# Designing a nanobody against a bacterial ankyrin repeat domain-containing protein

Target sequence: MVKEFVIAAHGNLEKTKVMLAAEPGLVNATWDWGGGDFEQAIGGAGHMGRKDIADFLISQGARMDIFVAAMLGDLDLVKAWLQAQPHQATARGPHGIPLLVHAQMGAKNGVKEASGVVEFLQSMAASQKA

Starting nanobody, numbered sequentially along the chain: QVQLQESGGGLVQAGGSLRLSCAASGRTSSINTMGWFRKAPGKEREFVAAIDWRIGIIYYADSVKGRFAFSRDNAKNTVYLQMNSLKPEDTAVYYCVAGNSRGAAMFFEEYLDYWGQGTQVTVSS

Predicted starting complex, target first:
């Protein structure tokens, strides 16, 4: 049940809605893919650039992280997170997916504000190469 | 390392079908993604379809959803792309791809480590 819900959140909004309506406890349920690769439904929506699914899950009480914020293009929130926790700039999300890739997927899927996060993260990486 | 061998390309009329195959050899446990990119004349290489081996999710580009079907045969270390309702816009060299990266990284060519030689698909009107 948890695995199926996490999979649905990667790309199937309607199934995500149906499953969550039937089992509200799934909203923050976590699946271990093995080896400590943990993923919640919102994490799948995050790295797949599915703003519609992420927004739905947030409306239902899903916890957000910097990876989802990057996909959603919330540059102010990403900056605030990195000011408080600078090491998250090199952190990896579910499946080891980089923070930058989350923003890139948002931009690819038409989340216009995510392009600003892409540019910010790329400029920050270039500055830290010294 | 990994070698990828494509087959099944060719010339087909619009509305027709083709089936591409890609066989992997030397494959290691480090391969987490397999799929297809294509390069049309005058265009950048673009993602077509791929599978994340670890979670079993198959992903498609919007331009091919509903027309192309990705599948795999684990016993033969082979993936397939069934291409139906072909359009002239589908004309491209199709590359089998594989890599260690997973999830959304598979949409970006810089995260794909292995590329086949490519097979030409030509769709005439």
């Amino acid at each position: 049940m948890v695995k199926e819900f996490v999979i649905a959140a990667h790309g199937n909004l309607e199934k995500t809605k149906v499953m969550l309506a039937a089992e509200p406890g799934l909203v923050n349920a976590t699946w271990d893919w093995g080896g400590g690769d943990f993923e919640q439904a919102i994490g799948g929506a995050g790295h797949m650039g599915r703003k519609d699914i992420a927004d739905f899950l947030i409306s239902q009480g899903a916890r957000m992280d910097i990876f989802v914020a990057a996909m959603l293009g919330d540059l102010d929130l990403v900056k605030a997170w990195l000011q408080a926790q600078p090491h998250q700039a090199t952190a990896r999300g579910p499946h080891g997916i980089p923070l930058l890739v989350h923003a890139q997927m948002g931009a690819k899927n038409g989340v216009k504000e995510a392009s600003g996060v892409v540019e910010f993260l790329q400029s920050m990486a270039a500055s830290q190469k010294a | 390392q990994v070698q990828l061998q494509e087959s099944g390309g060719g010339l087909v009329q619009a509305g027709g079908s083709l089936r591409l195959s890609c066989a992997a050899s030397g494959r290691t446990s480090s391969i987490n993604t397999m799929g297809w990119f294509r390069k049309a004349p005058g265009k950048e290489r673009e993602f077509v379809a791929a599978i994340d081996w670890r979670i079993g999710i198959i992903y498609y580009a919007d331009s091919v959803k509903g027309r192309f079907a990705f599948s795999r045969d684990n016993a033969k270390n082979t993936v397939y792309l069934q291409m139906n309702s072909l359009k002239p816009e589908d004309t491209a060299v199709y590359y089998c791809v594989a890599g260690n990266s997973r999830g959304a990284a598979m949409f970006f060519e810089e995260y794909l480590d292995y590329w086949g030689q490519g097979t030409q698909v030509t769709v005439s009107s």

All structures and binding effects here are computed predictions, not measurements.

## Design 1

I55H with A104L: keep or toss, binding-wise? Toss; predicted binding worsens greatly.

In the starting binder, I55 in CDR2 rests against target W33 and H95, while A104 in CDR3 meets target H47 and M105. The variant has no reliable pose. Histidine's polarity or leucine's bulk could be responsible.

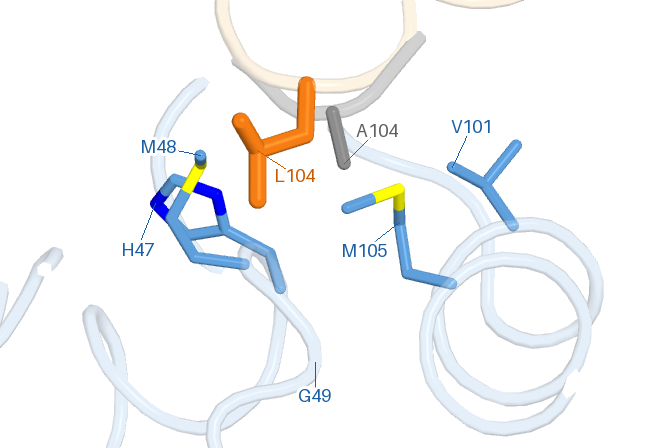
A104L overlaid on the earlier pose near target H47, M48 and M105, with the old side chain gray, the new one orange and target residues blue. Only one of the repeated predictions is pictured each time, with dashes for its possible hydrogen bonds; some don't hold up in repeat predictions, and the text doesn't count them.

## Design 2

True or false: relative to the best design so far, I57S would favor binding. False; it is predicted to disfavor binding strongly.

Binder I57, in CDR2, lies against the target's helical residues I7 and H10. With serine, the model cannot place the binder confidently. A small polar side chain probably buries too little surface here.

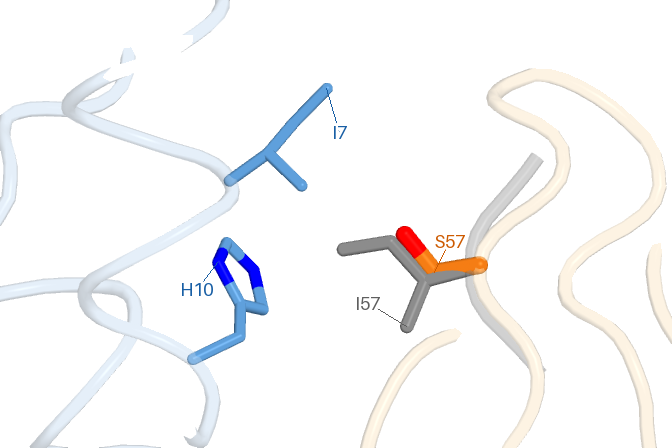
I57S overlaid on the earlier pose beside target I7 and H10.

## Design 3

How would binding shift if the binder took on F107I? It would likely weaken.

The F107 ring in CDR3 contacts target M48, M105 and K108. Isoleucine leaves the pose uncertain. It is also hydrophobic, so the lost reach and flat aromatic face may be what matters.

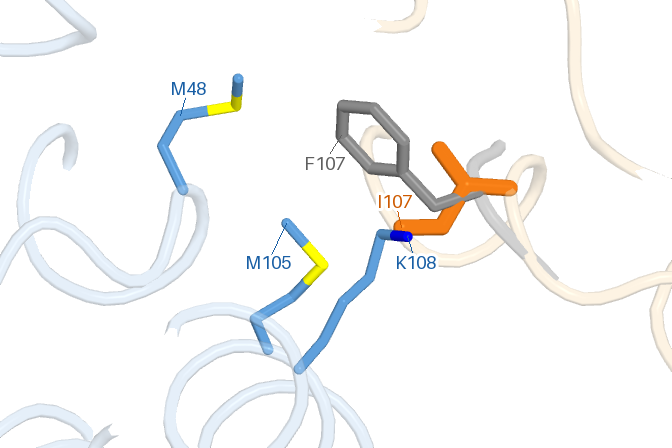
F107I with target M48, M105 and K108.

## Design 4

Keep or toss A105G with F108L? Toss; modelled binding worsens.

In CDR3, binder A105 only grazes target V101, but F108 spreads across target V101, Q104, M105 and K108. No dependable pose emerges. Losing the ring is a plausible cause, though glycine could also loosen the loop.

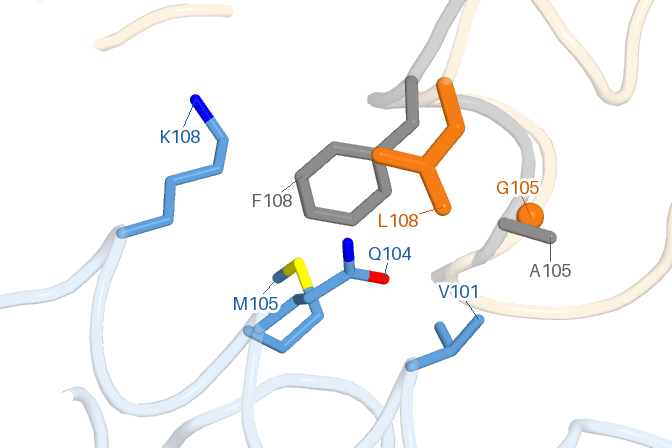
F108L and A105G overlaid on the earlier pose near target V101, Q104, M105 and K108.

## Design 5

True or false: I55L with I57T would improve on the best design so far. False; weaker binding is predicted.

Leucine reshapes the side chain facing target W33 and H95, and threonine puts a hydroxyl where isoleucine meets target I7 and H10. The pose is unresolved. Design 2 makes polarity at binder position 57 a suspect, but these swaps are not separated.

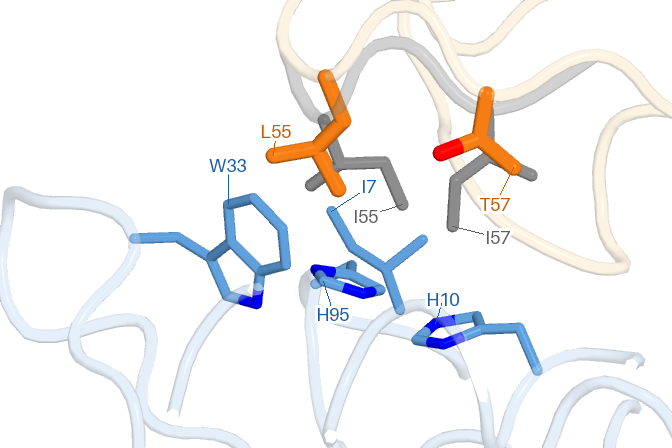
I55L and I57T overlaid on the earlier pose with target I7, H10, W33 and H95.

## Design 6

What would F108Y do to binding? It would probably weaken it.

Tyrosine retains phenylalanine's contacts with target V101, Q104 and M105, but both it and binder F107 lose touch with target K108. The added hydroxyl may shift how the neighboring rings sit against this helix.

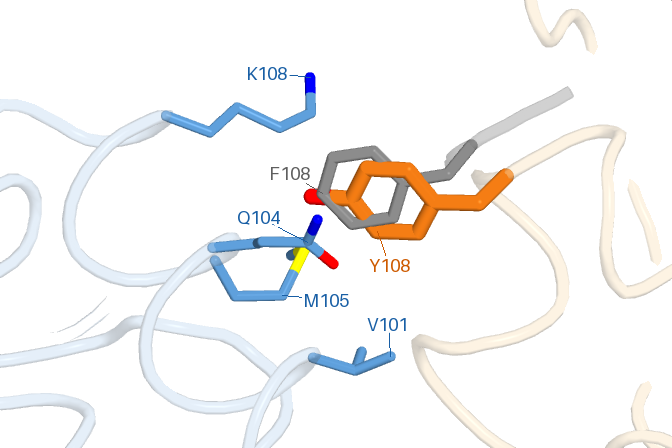
F108Y with target V101, Q104, M105 and K108.

## Design 7

W53R: keep or toss? Keep; predicted binding improves, making this the best design so far.

Neither tryptophan nor arginine at this CDR2 position touches the target consistently, and binder I57 loses its contact with target H10. The contacts do not explain the gain, though charge or loop shape might contribute.

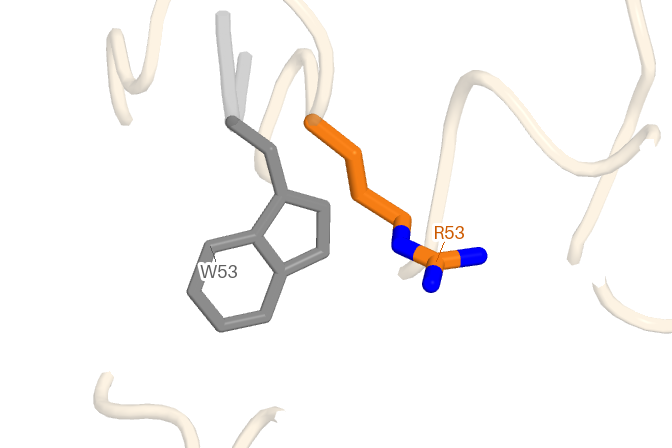
W53R, with no target residue close enough to draw.

## Design 8

True or false: adding R102W and A104G to the best design so far would favor binding. True, the model predicts, and both swaps carry forward alongside W53R.

In CDR3, binder R102 gives up a salt bridge with target D37 and a hydrogen bond to target H95. Tryptophan still leans on H95 and adds target W33. Glycine trades alanine's packing against target H47 and M105 for a backbone hydrogen bond to H47, perhaps because the loop can approach more closely.

Binder I55 also gains target I7 and H10, while binder A105 leaves target V101. Neither swap can be credited alone.

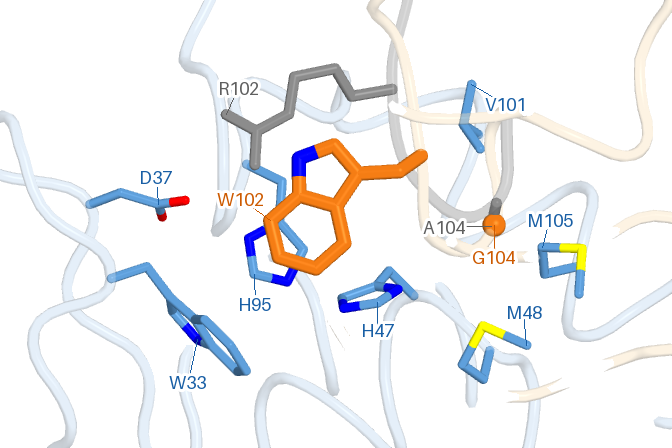
A104G and R102W with target W33, D37, H47, H95 and M105.

## Design 9

How would binding shift with N32Y and W102R? It would probably strengthen, so this becomes the best design so far, retaining R53 and G104.

The returning arginine gives up tryptophan's contact with target W33, stays against target H95 and restores the salt bridge to target D37. Binder position 32, in CDR1, has no lasting target contact before or after.

Elsewhere, binder I57 gains target W33 as I55 leaves target I7 and H10. Binder A105 regains target V101, and F108 trades that residue for target K108. The recovered charge pair may help, but an indirect effect of Y32 is also possible.

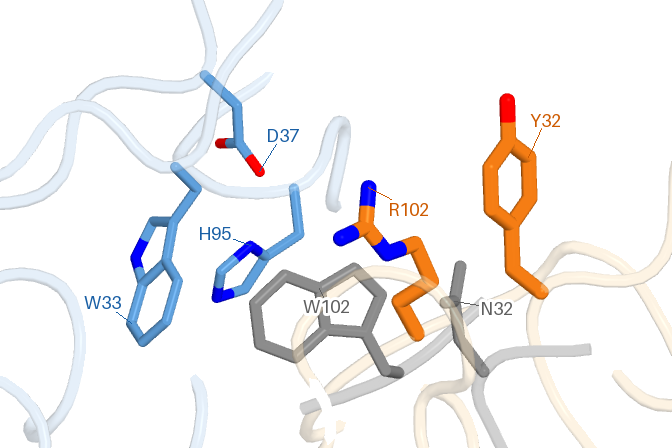
W102R and N32Y with target W33, D37 and H95.

## Design 10

Y32I with R53E: keep or toss? Toss; computed binding worsens.

Neither binder position engages the target steadily in either design, yet Y111 in CDR3 loses a hydrogen bond to target Q104. Removing the ring or reversing the charge might act indirectly; the contacts cannot say which.

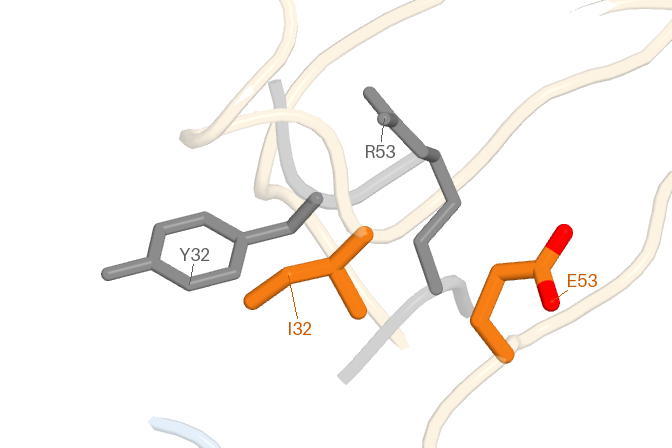
Y32I and R53E, with no target residue near enough to show.

## Design 11

True or false: I55Y with R102N would bind better than the best design so far. False; predicted binding falls sharply.

Tyrosine keeps isoleucine's contact with target W33 and adds target I7 and H10. Neutral asparagine stays against target H95 but loses the salt bridge to target D37. Binder R54 takes over that bridge and also meets W33.

Meanwhile, binder I57, A105 and F108 lose target W33, V101 and K108, respectively. The new contacts apparently fail to compensate for this wider rearrangement.

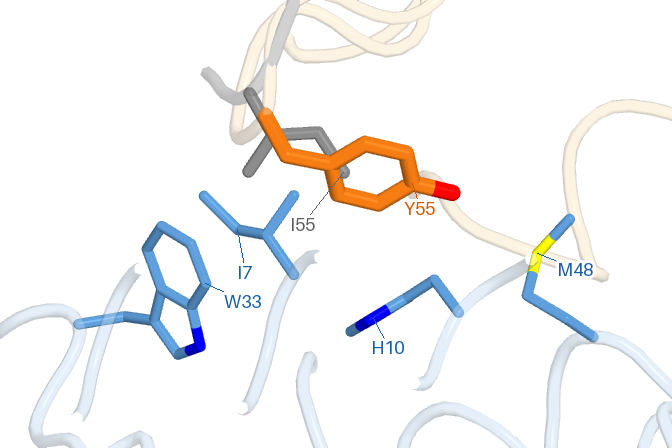
I55Y, with the old binder overlaid on the new pose, near target I7, H10 and W33.

## Design 12

How would binding respond to Y59M with G104M? It would likely weaken greatly.

Binder Y59, in CDR2, rests on target M48, and the backbone of binder G104 hydrogen-bonds to target H47. With both methionines, no trustworthy pose is found. Crowding at position 104 would be consistent with design 1, although losing the tyrosine ring may matter too.

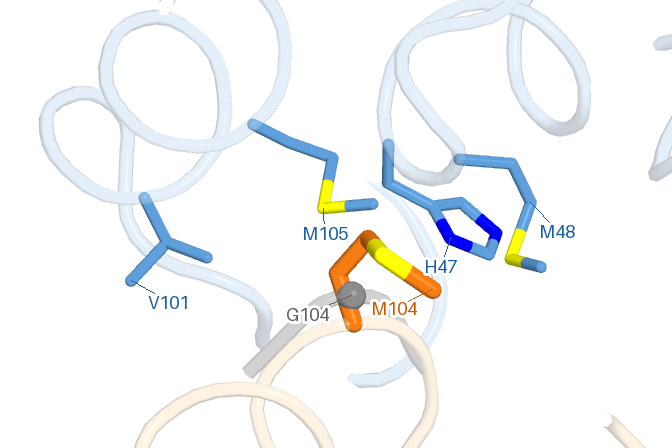
G104M with target H47, M48, V101 and M105.

## Design 13

Keep or toss G104D with F107R? Toss; the predicted loss of binding is large.

Aspartate adds bulk and charge where glycine approaches target H47. Arginine replaces the ring lying against target M48, M105 and K108. The binder's placement becomes unreliable. Burying either charge could be costly, and the lysine might repel arginine.

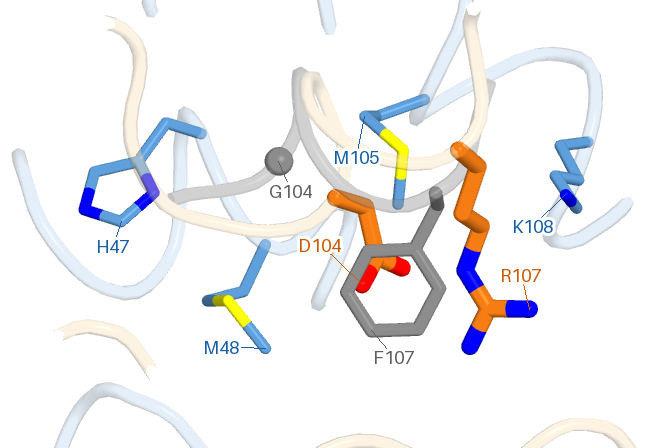
G104D and F107R with target H47, M48, M105 and K108.

## Design 14

True or false: F108R with E110D would favor binding over the best design so far. False; binding is expected to be much weaker.

Binder F108 covers target Q104, M105 and K108, whereas E110, also in CDR3, merely brushes Q104. The model settles on no convincing pose. Replacing the ring with a positive charge seems a likelier cause than shortening the acid, though neither swap is tested alone.

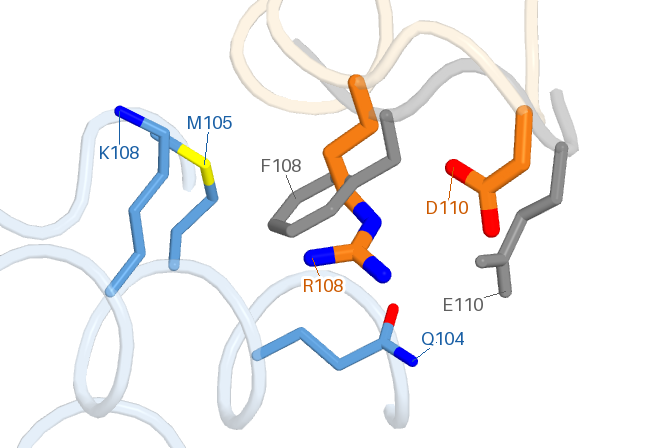
F108R and E110D with target Q104, M105 and K108.

## Design 15

How would binding shift if the binder took on R102A? It would likely weaken.

Alanine loses arginine's salt bridge to target D37 and its packing on target H95, only skimming target I97. Binder R54 now lies against H95 and hydrogen-bonds to it, and I55 reaches target I7. As in design 11, binder I57, A105 and F108 lose target W33, V101 and K108.

This single swap supports arginine's value here. Since tryptophan is tolerated in design 8, a large side chain against H95 may matter as well as charge.

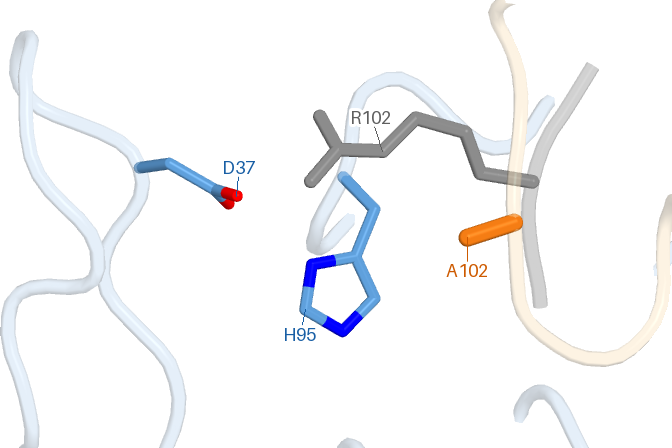
R102A with target D37 and H95.

## What this target wants

The best overall is design 9, which differs from the start by N32Y, W53R and A104G. Its predicted binding is far better, with a moderately confident interface.

Final sequence: QVQLQESGGGLVQAGGSLRLSCAASGRTSSIYTMGWFRKAPGKEREFVAAIDRRIGIIYYADSVKGRFAFSRDNAKNTVYLQMNSLKPEDTAVYYCVAGNSRGGAMFFEEYLDYWGQGTQVTVSS

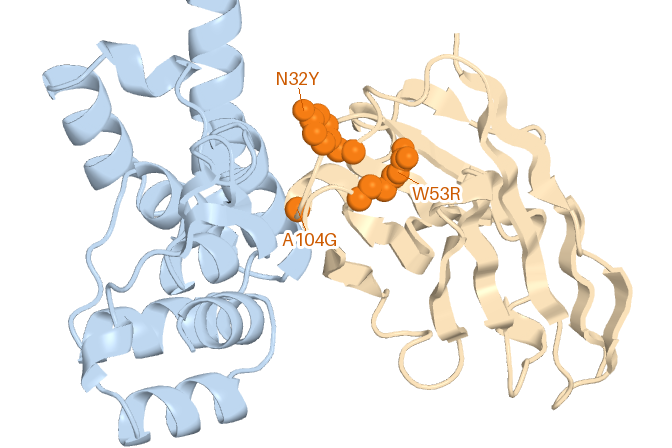
The final complex, with the target pale blue, the binder pale orange and side chains that differ from the start as orange spheres.

The predictions favor phenylalanine at binder positions 107 and 108, covering target M48, Q104, M105 and K108. They favor arginine at 102, pairing with target D37 and resting on H95, and a minimal residue at 104, where glycine's backbone bonds to target H47. Binder A105 and Y111 meet target V101, and Y111 also hydrogen-bonds to target Q104.

In CDR2, the favored side chains are hydrophobic I55 and I57 against target W33, and aromatic Y59 against target M48. Binder R53 is worth keeping despite lacking steady contact, and Y32 may be too.

The predictions argue against serine at binder position 57, alanine at 102, isoleucine at 107 and even tyrosine at 108. Evidence from paired swaps also cautions against bulk at 104 and charge at 107 or 108.